Mutating a minibinder against a bacterial 4VR domain protein

The target is a bacterial 4-vinyl reductase (4VR) domain-containing protein.

Target sequence: MSPKNNIRILELNSSDNEYLHKDFHGALCYGIKYLDQTYGQDTTAEYLKQVGRETFSPIIAALKKEGLITLERHFKQIFELENGEAEFKCEDNCLVIKVSKCPAIAHLKSKGQLFTDRYCETTVNVNTAICHAAGYQCSCEYKPGEGKCVQKFWKKDDTK

Starting binder sequence: MSKELEEFLKKLKEQIEEYEEAKEEAKREDDEEKVKELEKDIKMFEKMIELFIRIDERLRRER

Modelled complex:
Amino acid sequence: MSPKNNIRILELNSSDNEYLHKDFHGALCYGIKYLDQTYGQDTTAEYLKQVGRETFSPIIAALKKEGLITLERHFKQIFELENGEAEFKCEDNCLVIKVSKCPAIAHLKSKGQLFTDRYCETTVNVNTAICHAAGYQCSCEYKPGEGKCVQKFWKKDDTK
Amino acid sequence: MSKELEEFLKKLKEQIEEYEEAKEEAKREDDEEKVKELEKDIKMFEKMIELFIRIDERLRRER
Repeated sequence: MSPKNNIRILELNSSDNEYLHKDFHGALCYGIKYLDQTYGQDTTAEYLKQVGRETFSPIIAALKKEGLITLERHFKQIFELENGEAEFKCEDNCLVIKVSKCPAIAHLKSKGQLFTDRYCETTVNVNTAICHAAGYQCSCEYKPGEGKCVQKFWKKDDTK
Repeated sequence: MSKELEEFLKKLKEQIEEYEEAKEEAKREDDEEKVKELEKDIKMFEKMIELFIRIDERLRRER
């Protein structure tokens, strides 16, 4: 069941929007390619963590307050809105998301905008920034350019 | 700034203009929730551009 979702999908001539975030995939993909080539992969990771910290503060606050259910709800909503495919399991205080079809990679491929096979560094570094700010840990094992990954989230044992 | 980065930033700014137009339409329809959503999305695009420019400028200065 969808939560009360006031987000409206806009259709723009320059891209197919199902939620305004689709247009960001191409930009982020190009940005990762540019930073990798110009400054190296550590710089790319720093940039993506800054994006996570500076654009996702509501989710960070909700994660602190409500725990992993916040992340499960958040990602289920995105996958539904963007026609992705994933299995969600939350057991033993660990959320596991097995992604069989990443909607972002699918979108990038459909638009010819998969400028690098490292796009999923976005997931790696944005998730890290959100989780560390809220006292959580995470991991993401992805297959470059394939739109498949396994993401895991759990609370840091020594949270304050 | 490289020509490639300039073209990328130009495309992002053009996308922002499209969102600004959608926001003005939402205002004409008195759709306050849509206006708020578009303002958040515009700010996110602007922040992404700002972060890109900041890190690029810092690293050029440090070389």

All structures and binding effects described here come from calculation, not from measurement.

The first trial makes L12K/Y19E in the binder's first helix and is predicted to be strongly deleterious relative to the starting design, the initial reference. Binder L12 rests against target A27, and binder Y19 hydrogen-bonds to target D23. The variant cannot be placed reliably. Lysine may suit the nonpolar contact poorly, or glutamate may repel D23, but the pair does not separate these possibilities.

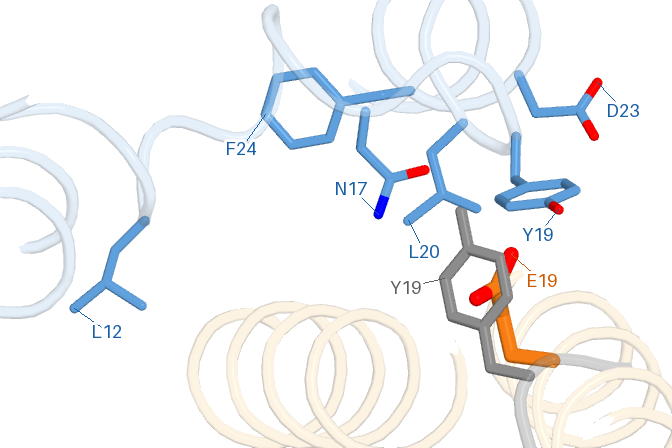
Binder Y19E near target L20, D23 and F24, with the old side chain gray, the new one orange and target residues blue. These views use one predicted model apiece and draw its polar contacts as dashes; some don't hold up in repeat predictions, and the text doesn't count them.

F45S/F52Y, in the second helix, is predicted to impair binding. In the reference, F45 lies against target D23 and F24, and F52 against target G31, Y34, L35 and Y47. The variant's binding mode is uncertain. Both mutations bring polarity to largely nonpolar contacts, and serine also removes a ring, so either could be responsible.

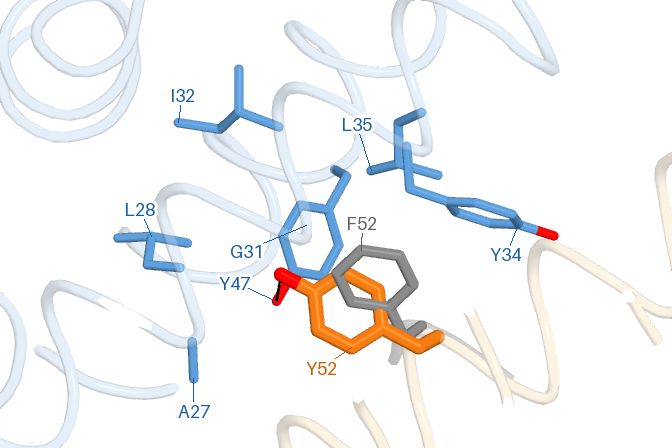
Binder F52Y among target G31, Y34, L35 and Y47.

E29D/E39Y outperforms the reference in silico and replaces it. Neither position, one in each binder helix, touches the target consistently before or after mutation, so the contacts do not explain the gain.

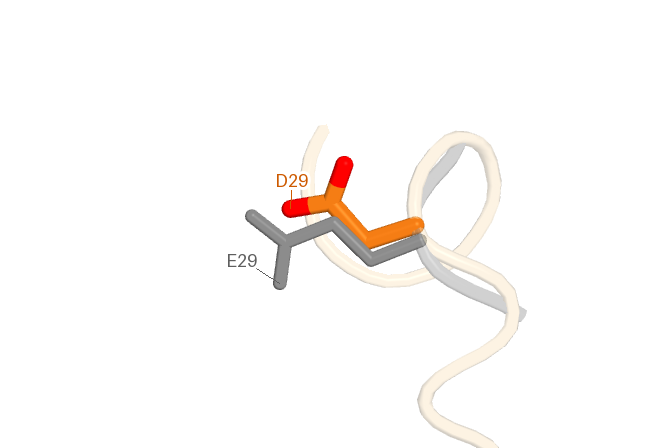
Binder E29D with the two designs superimposed and no target residue close enough to draw.

The calculation disfavors E4S/M44Y. In the first helix, binder E4 hydrogen-bonds to target Y30, whereas serine only grazes target Y34. In the second, tyrosine keeps methionine's contact with target F24 but trades target L20 for T55 and F56. The lost hydrogen bond or the bulkier ring may account for the decline.

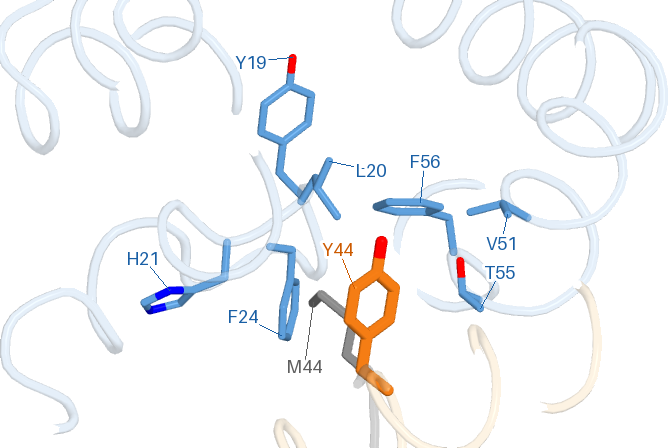
Binder M44Y near target L20, F24, T55 and F56.

M48Q/R58I, both in the second helix, is computed to be highly unfavorable. Binder M48 nestles against target F24 and L28, while R58 only brushes target E46. No dependable complex emerges for the variant. A polar amide plausibly fits methionine's hydrophobic site badly, though removing the arginine could also matter.

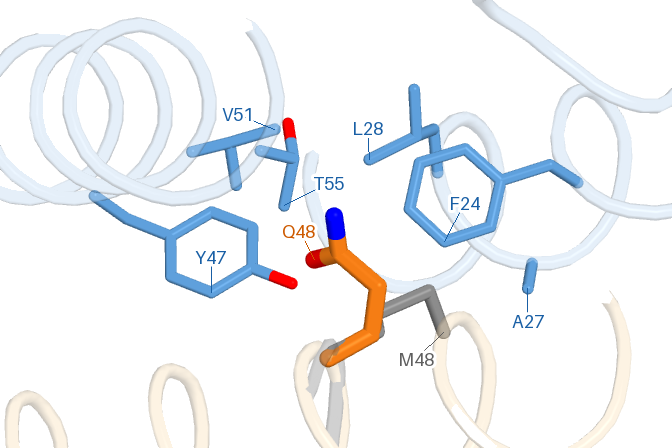
Binder M48Q near target F24, L28 and Y47, with the two designs superimposed.

On its own, R58W is predicted to impair binding severely. It leaves the binder without a well-defined position, although the arginine's contact with target E46 is marginal. A flexible positive side chain may suit this acidic neighbor better than a hydrophobic one. The preceding trial therefore cannot be blamed on M48Q alone.

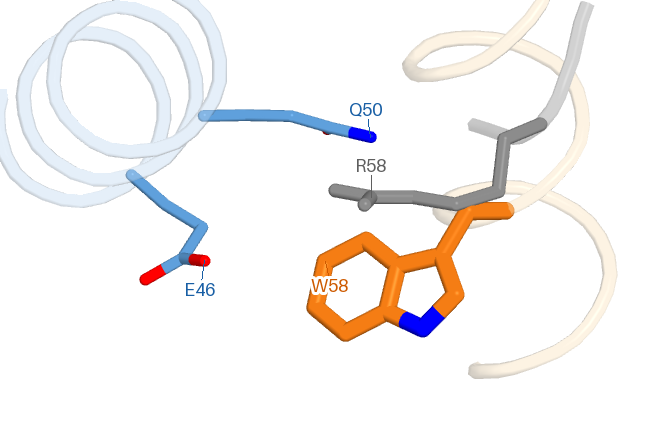
Binder R58W beside target E46 and Q50.

Y19L/F45H underperforms by a wide margin in silico. In the reference, binder Y19 touches target L12 and H21 and hydrogen-bonds to target D23, while binder F45 covers target D23 and F24. The variant's placement is unresolved. Leucine cannot form that bond and histidine is more polar than phenylalanine, but neither effect is isolated.

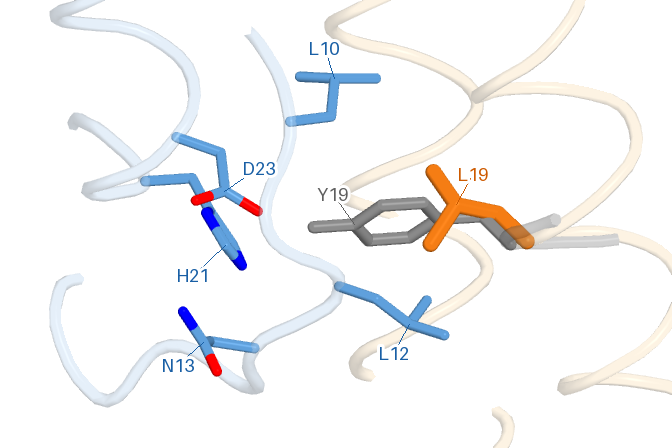
Binder Y19L near target L12, H21 and D23, with the two designs superimposed.

The calculation strongly disfavors Q15W/R54H. Binder Q15, in the first helix, contacts target I9, and binder R54, in the second, forms a salt bridge with target E54. The variant yields no trustworthy complex. Tryptophan may be too bulky here, and the shorter, mostly uncharged histidine is unlikely to sustain the salt bridge.

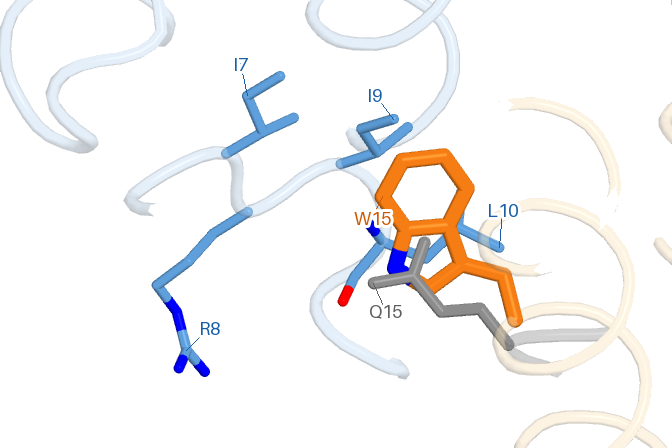
Binder Q15W near target I7, R8, I9 and L10, with the two designs superimposed.

F8I/F52Y is predicted to be strongly deleterious. Binder F8 leans on target Y30 from the first helix, and F52 fills the site formed by target G31, Y34, L35 and Y47. Again the binding mode is unclear. Both pairs containing F52Y fare poorly, hinting that its hydroxyl is unwelcome, though F8I may contribute here.

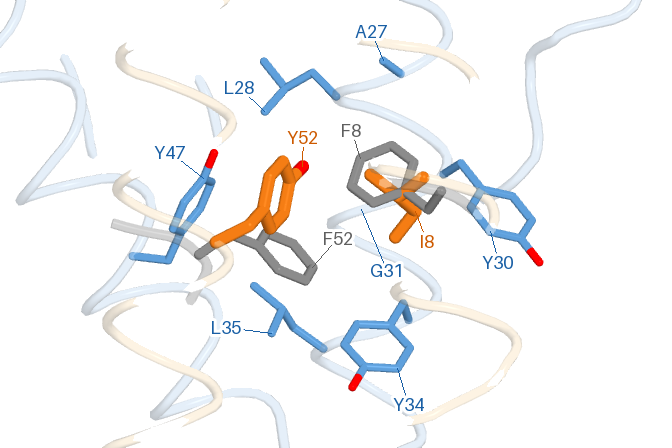
Binder F8I/F52Y near target Y30, G31, Y34, L35 and Y47.

The single mutation F52M is predicted to improve binding and is carried forward. Methionine keeps the contacts with target G31, L35 and Y47 but gives up target Y34. The binder shifts: its K40, D41 and M44 reach target D16, F24 and N17, respectively, while M44 leaves target L20 and L51 leaves target E54. A flexible nonpolar chain may let the helix settle better than a rigid ring does.

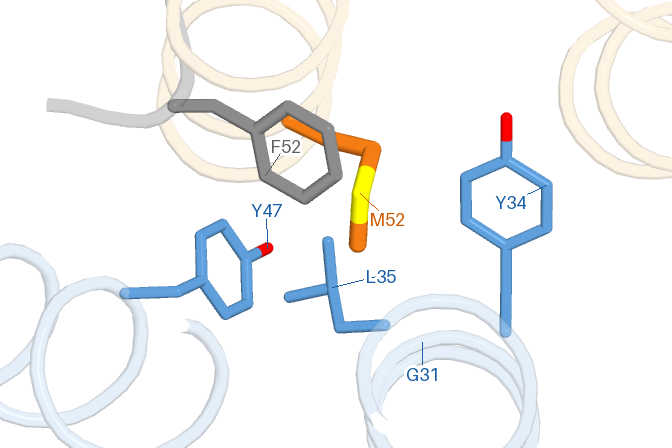
Binder F52M among target G31, Y34, L35 and Y47.

K40T/L59D, in the second helix, is computed to be very unfavorable. Threonine loses lysine's contact with target D16. Binder L59 sits against target Y39 and T43, whereas aspartate scarcely reaches Y39. The binder moves, gaining contacts through its Y19 and F45 but losing some through M44 and K47. Replacing a hydrophobic contact with a charge is a plausible cause, although K40T may share the blame.

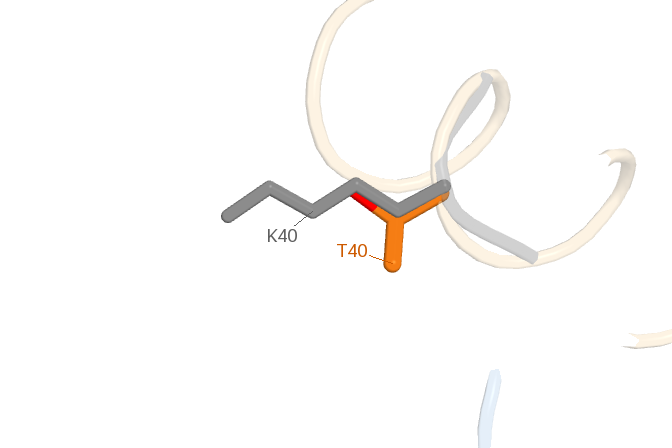
Binder K40T with the two designs superimposed and no target residue close enough to draw.

S2E/F8H is predicted to be neutral, and the reference stays. In the binder's opening loop, glutamate loses serine's faint contact with target Y34. Histidine keeps the contact of F8 with target Y30 but not A27, while binder D41 gains target H21. A more polar ring seems tolerable at position 8, at least in this combination.

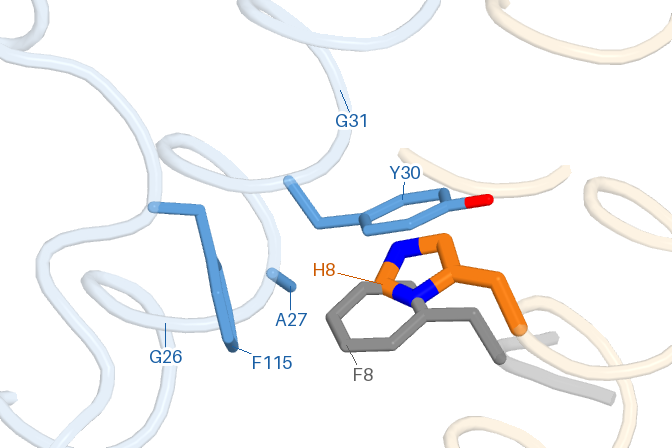
Binder F8H near target G26, A27, Y30 and G31.

Binding is predicted to suffer greatly from Y19I/K47S. Binder Y19 hydrogen-bonds to target D23, and K47, in the second helix, lies along target S14, E54 and T55, forming a salt bridge with E54. The variant has no reliable placement. Serine lacks both lysine's reach and its charge, which could explain the result, but Y19I remains a possible contributor.

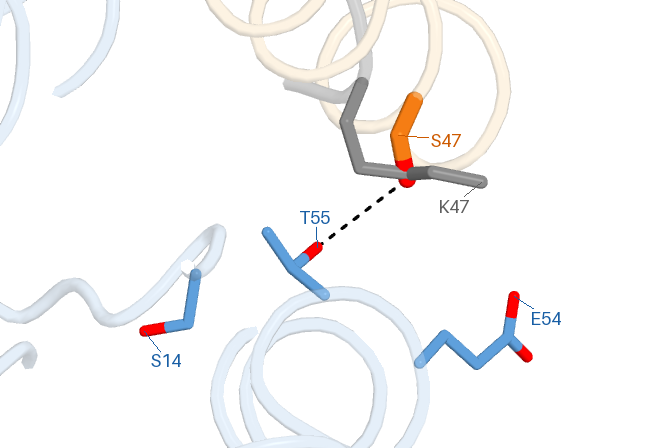
Binder K47S near target S14, E54 and T55.

D41N/K43Q is favored by the calculation and becomes the reference. Both mutations remove a charge from the second helix. Position 41 moves from target F24 to L20, and position 43 lets go of target S14. As the binder shifts, its E4, F8 and E37 gain target Y34, G31 and L20, respectively, while K40 and M44 lose target D16 and N17. A neutral amide may suit the nonpolar surroundings of position 41, though the credit cannot be divided.

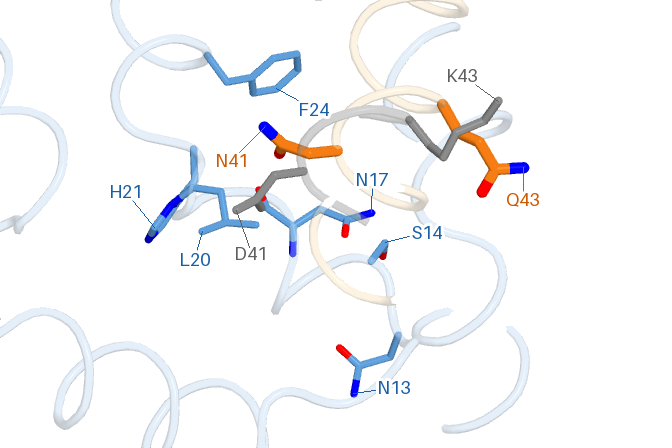
Binder D41N/K43Q near target S14, N17, L20 and F24.

Y19D/M44I is predicted to be beneficial and is also kept. Aspartate makes no lasting target contact, so the hydrogen bond to target D23 disappears, and isoleucine touches target T55 where methionine touched F24. The binder repositions, with its S2, E4 and E7 against target Y34, K33 and Y30, although S2 and E4 lose hydrogen bonds and E37 leaves target L20. The gain may reflect this new seating. Binder Y19 appears dispensable here, which cautions against blaming earlier losses on its removal.

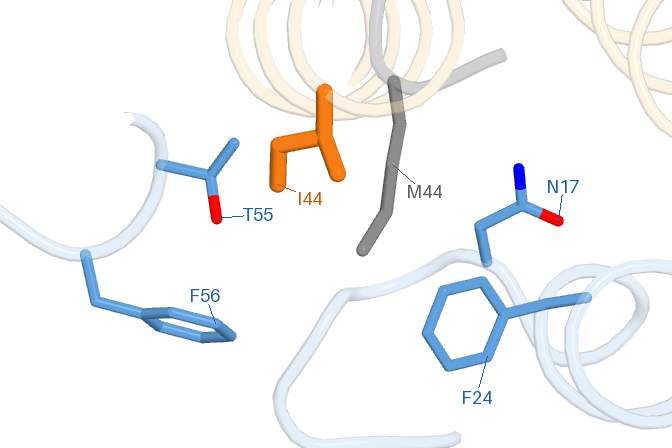
Binder M44I near target F24, T55 and F56.

K36R/I55L, in the second helix, performs about as well as the reference in silico and is not adopted. Position 36 has no stable target contact with either side chain. Leucine retains isoleucine's contacts with target T43 and Y47 and exchanges E46 for L35, suggesting that either aliphatic shape fits. Elsewhere, binder E4 gains a salt bridge to target K33 and binder E18 moves away from the like-charged target D23, without net predicted benefit.

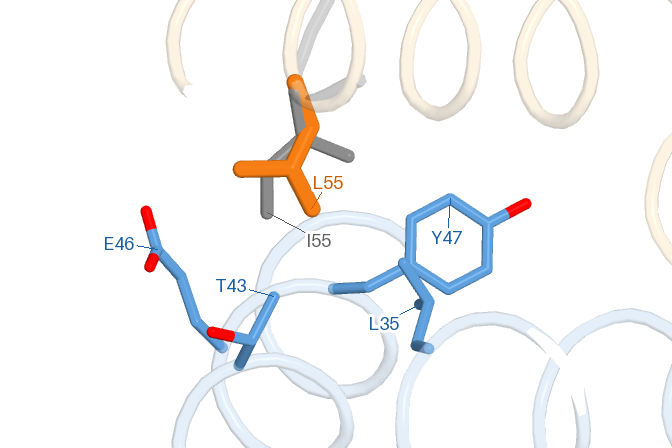
Binder I55L among target L35, T43, E46 and Y47.

Q15K/F45L is computed to be unfavorable. Lysine forms a salt bridge with target D23 but loses glutamine's contact with target L20, and binder E18 no longer sits close to D23. Meanwhile, F45 lies against target L20 and F24, whereas leucine only skims F24. The lost nonpolar packing probably outweighs the better charge pairing.

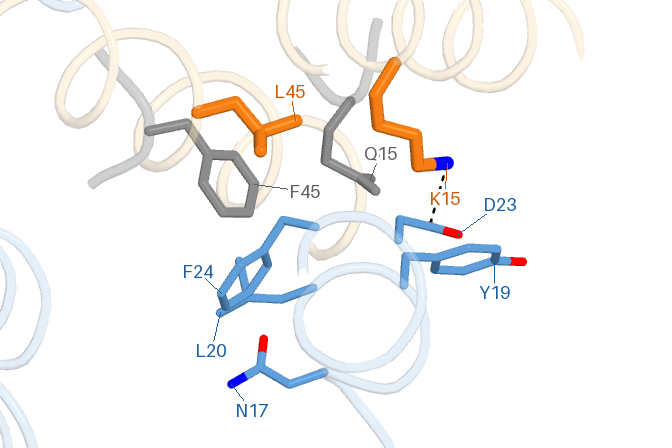
Binder Q15K/F45L near target L20, D23 and F24.

The best design carries Y19D/E29D/E39Y/D41N/K43Q/M44I/F52M. It is predicted to bind far better than the starting design, and its interface is modelled with confidence.

Final binder sequence: MSKELEEFLKKLKEQIEEDEEAKEEAKRDDDEEKVKELYKNIQIFEKMIELMIRIDERLRRER

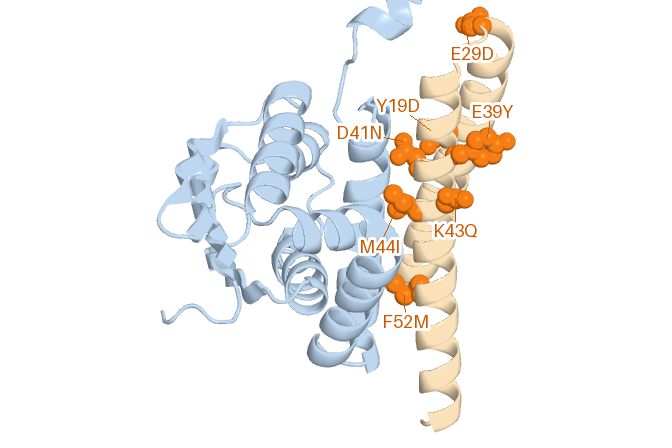
The final complex, with the target pale blue, the binder pale orange and side chains that differ from the start as orange spheres.

For this target, the predictions favor a largely nonpolar face along the binder's second helix. Binder F45 covers target L20 and F24, M48 meets target F24, L28 and V51, and L51, M52 and I55 surround target Y47. Binder L59 extends this face to target Y39 and T43, and I44 reaches target T55. Methionine at position 52 is the only improvement isolated by a single mutation, while position 55 appears to accept isoleucine or leucine. From the first helix, L5, F8 and L12 cover target Y34, Y30 and A27.

Around this face, the calculations favor keeping long positive side chains at binder positions 47 and 58, near target E54 and E46, and neutral amides at 41 and 43. Binder D56 and R60 hydrogen-bond to target Y34, and D56 also to target Y39, though neither is tested by mutation.

The clearest predicted liability is tryptophan at binder position 58. Replacing F45, placing tyrosine at 52, and putting polar or charged residues at 12, 48 or 59 also look best avoided, with the caveat that each is tested only alongside another mutation.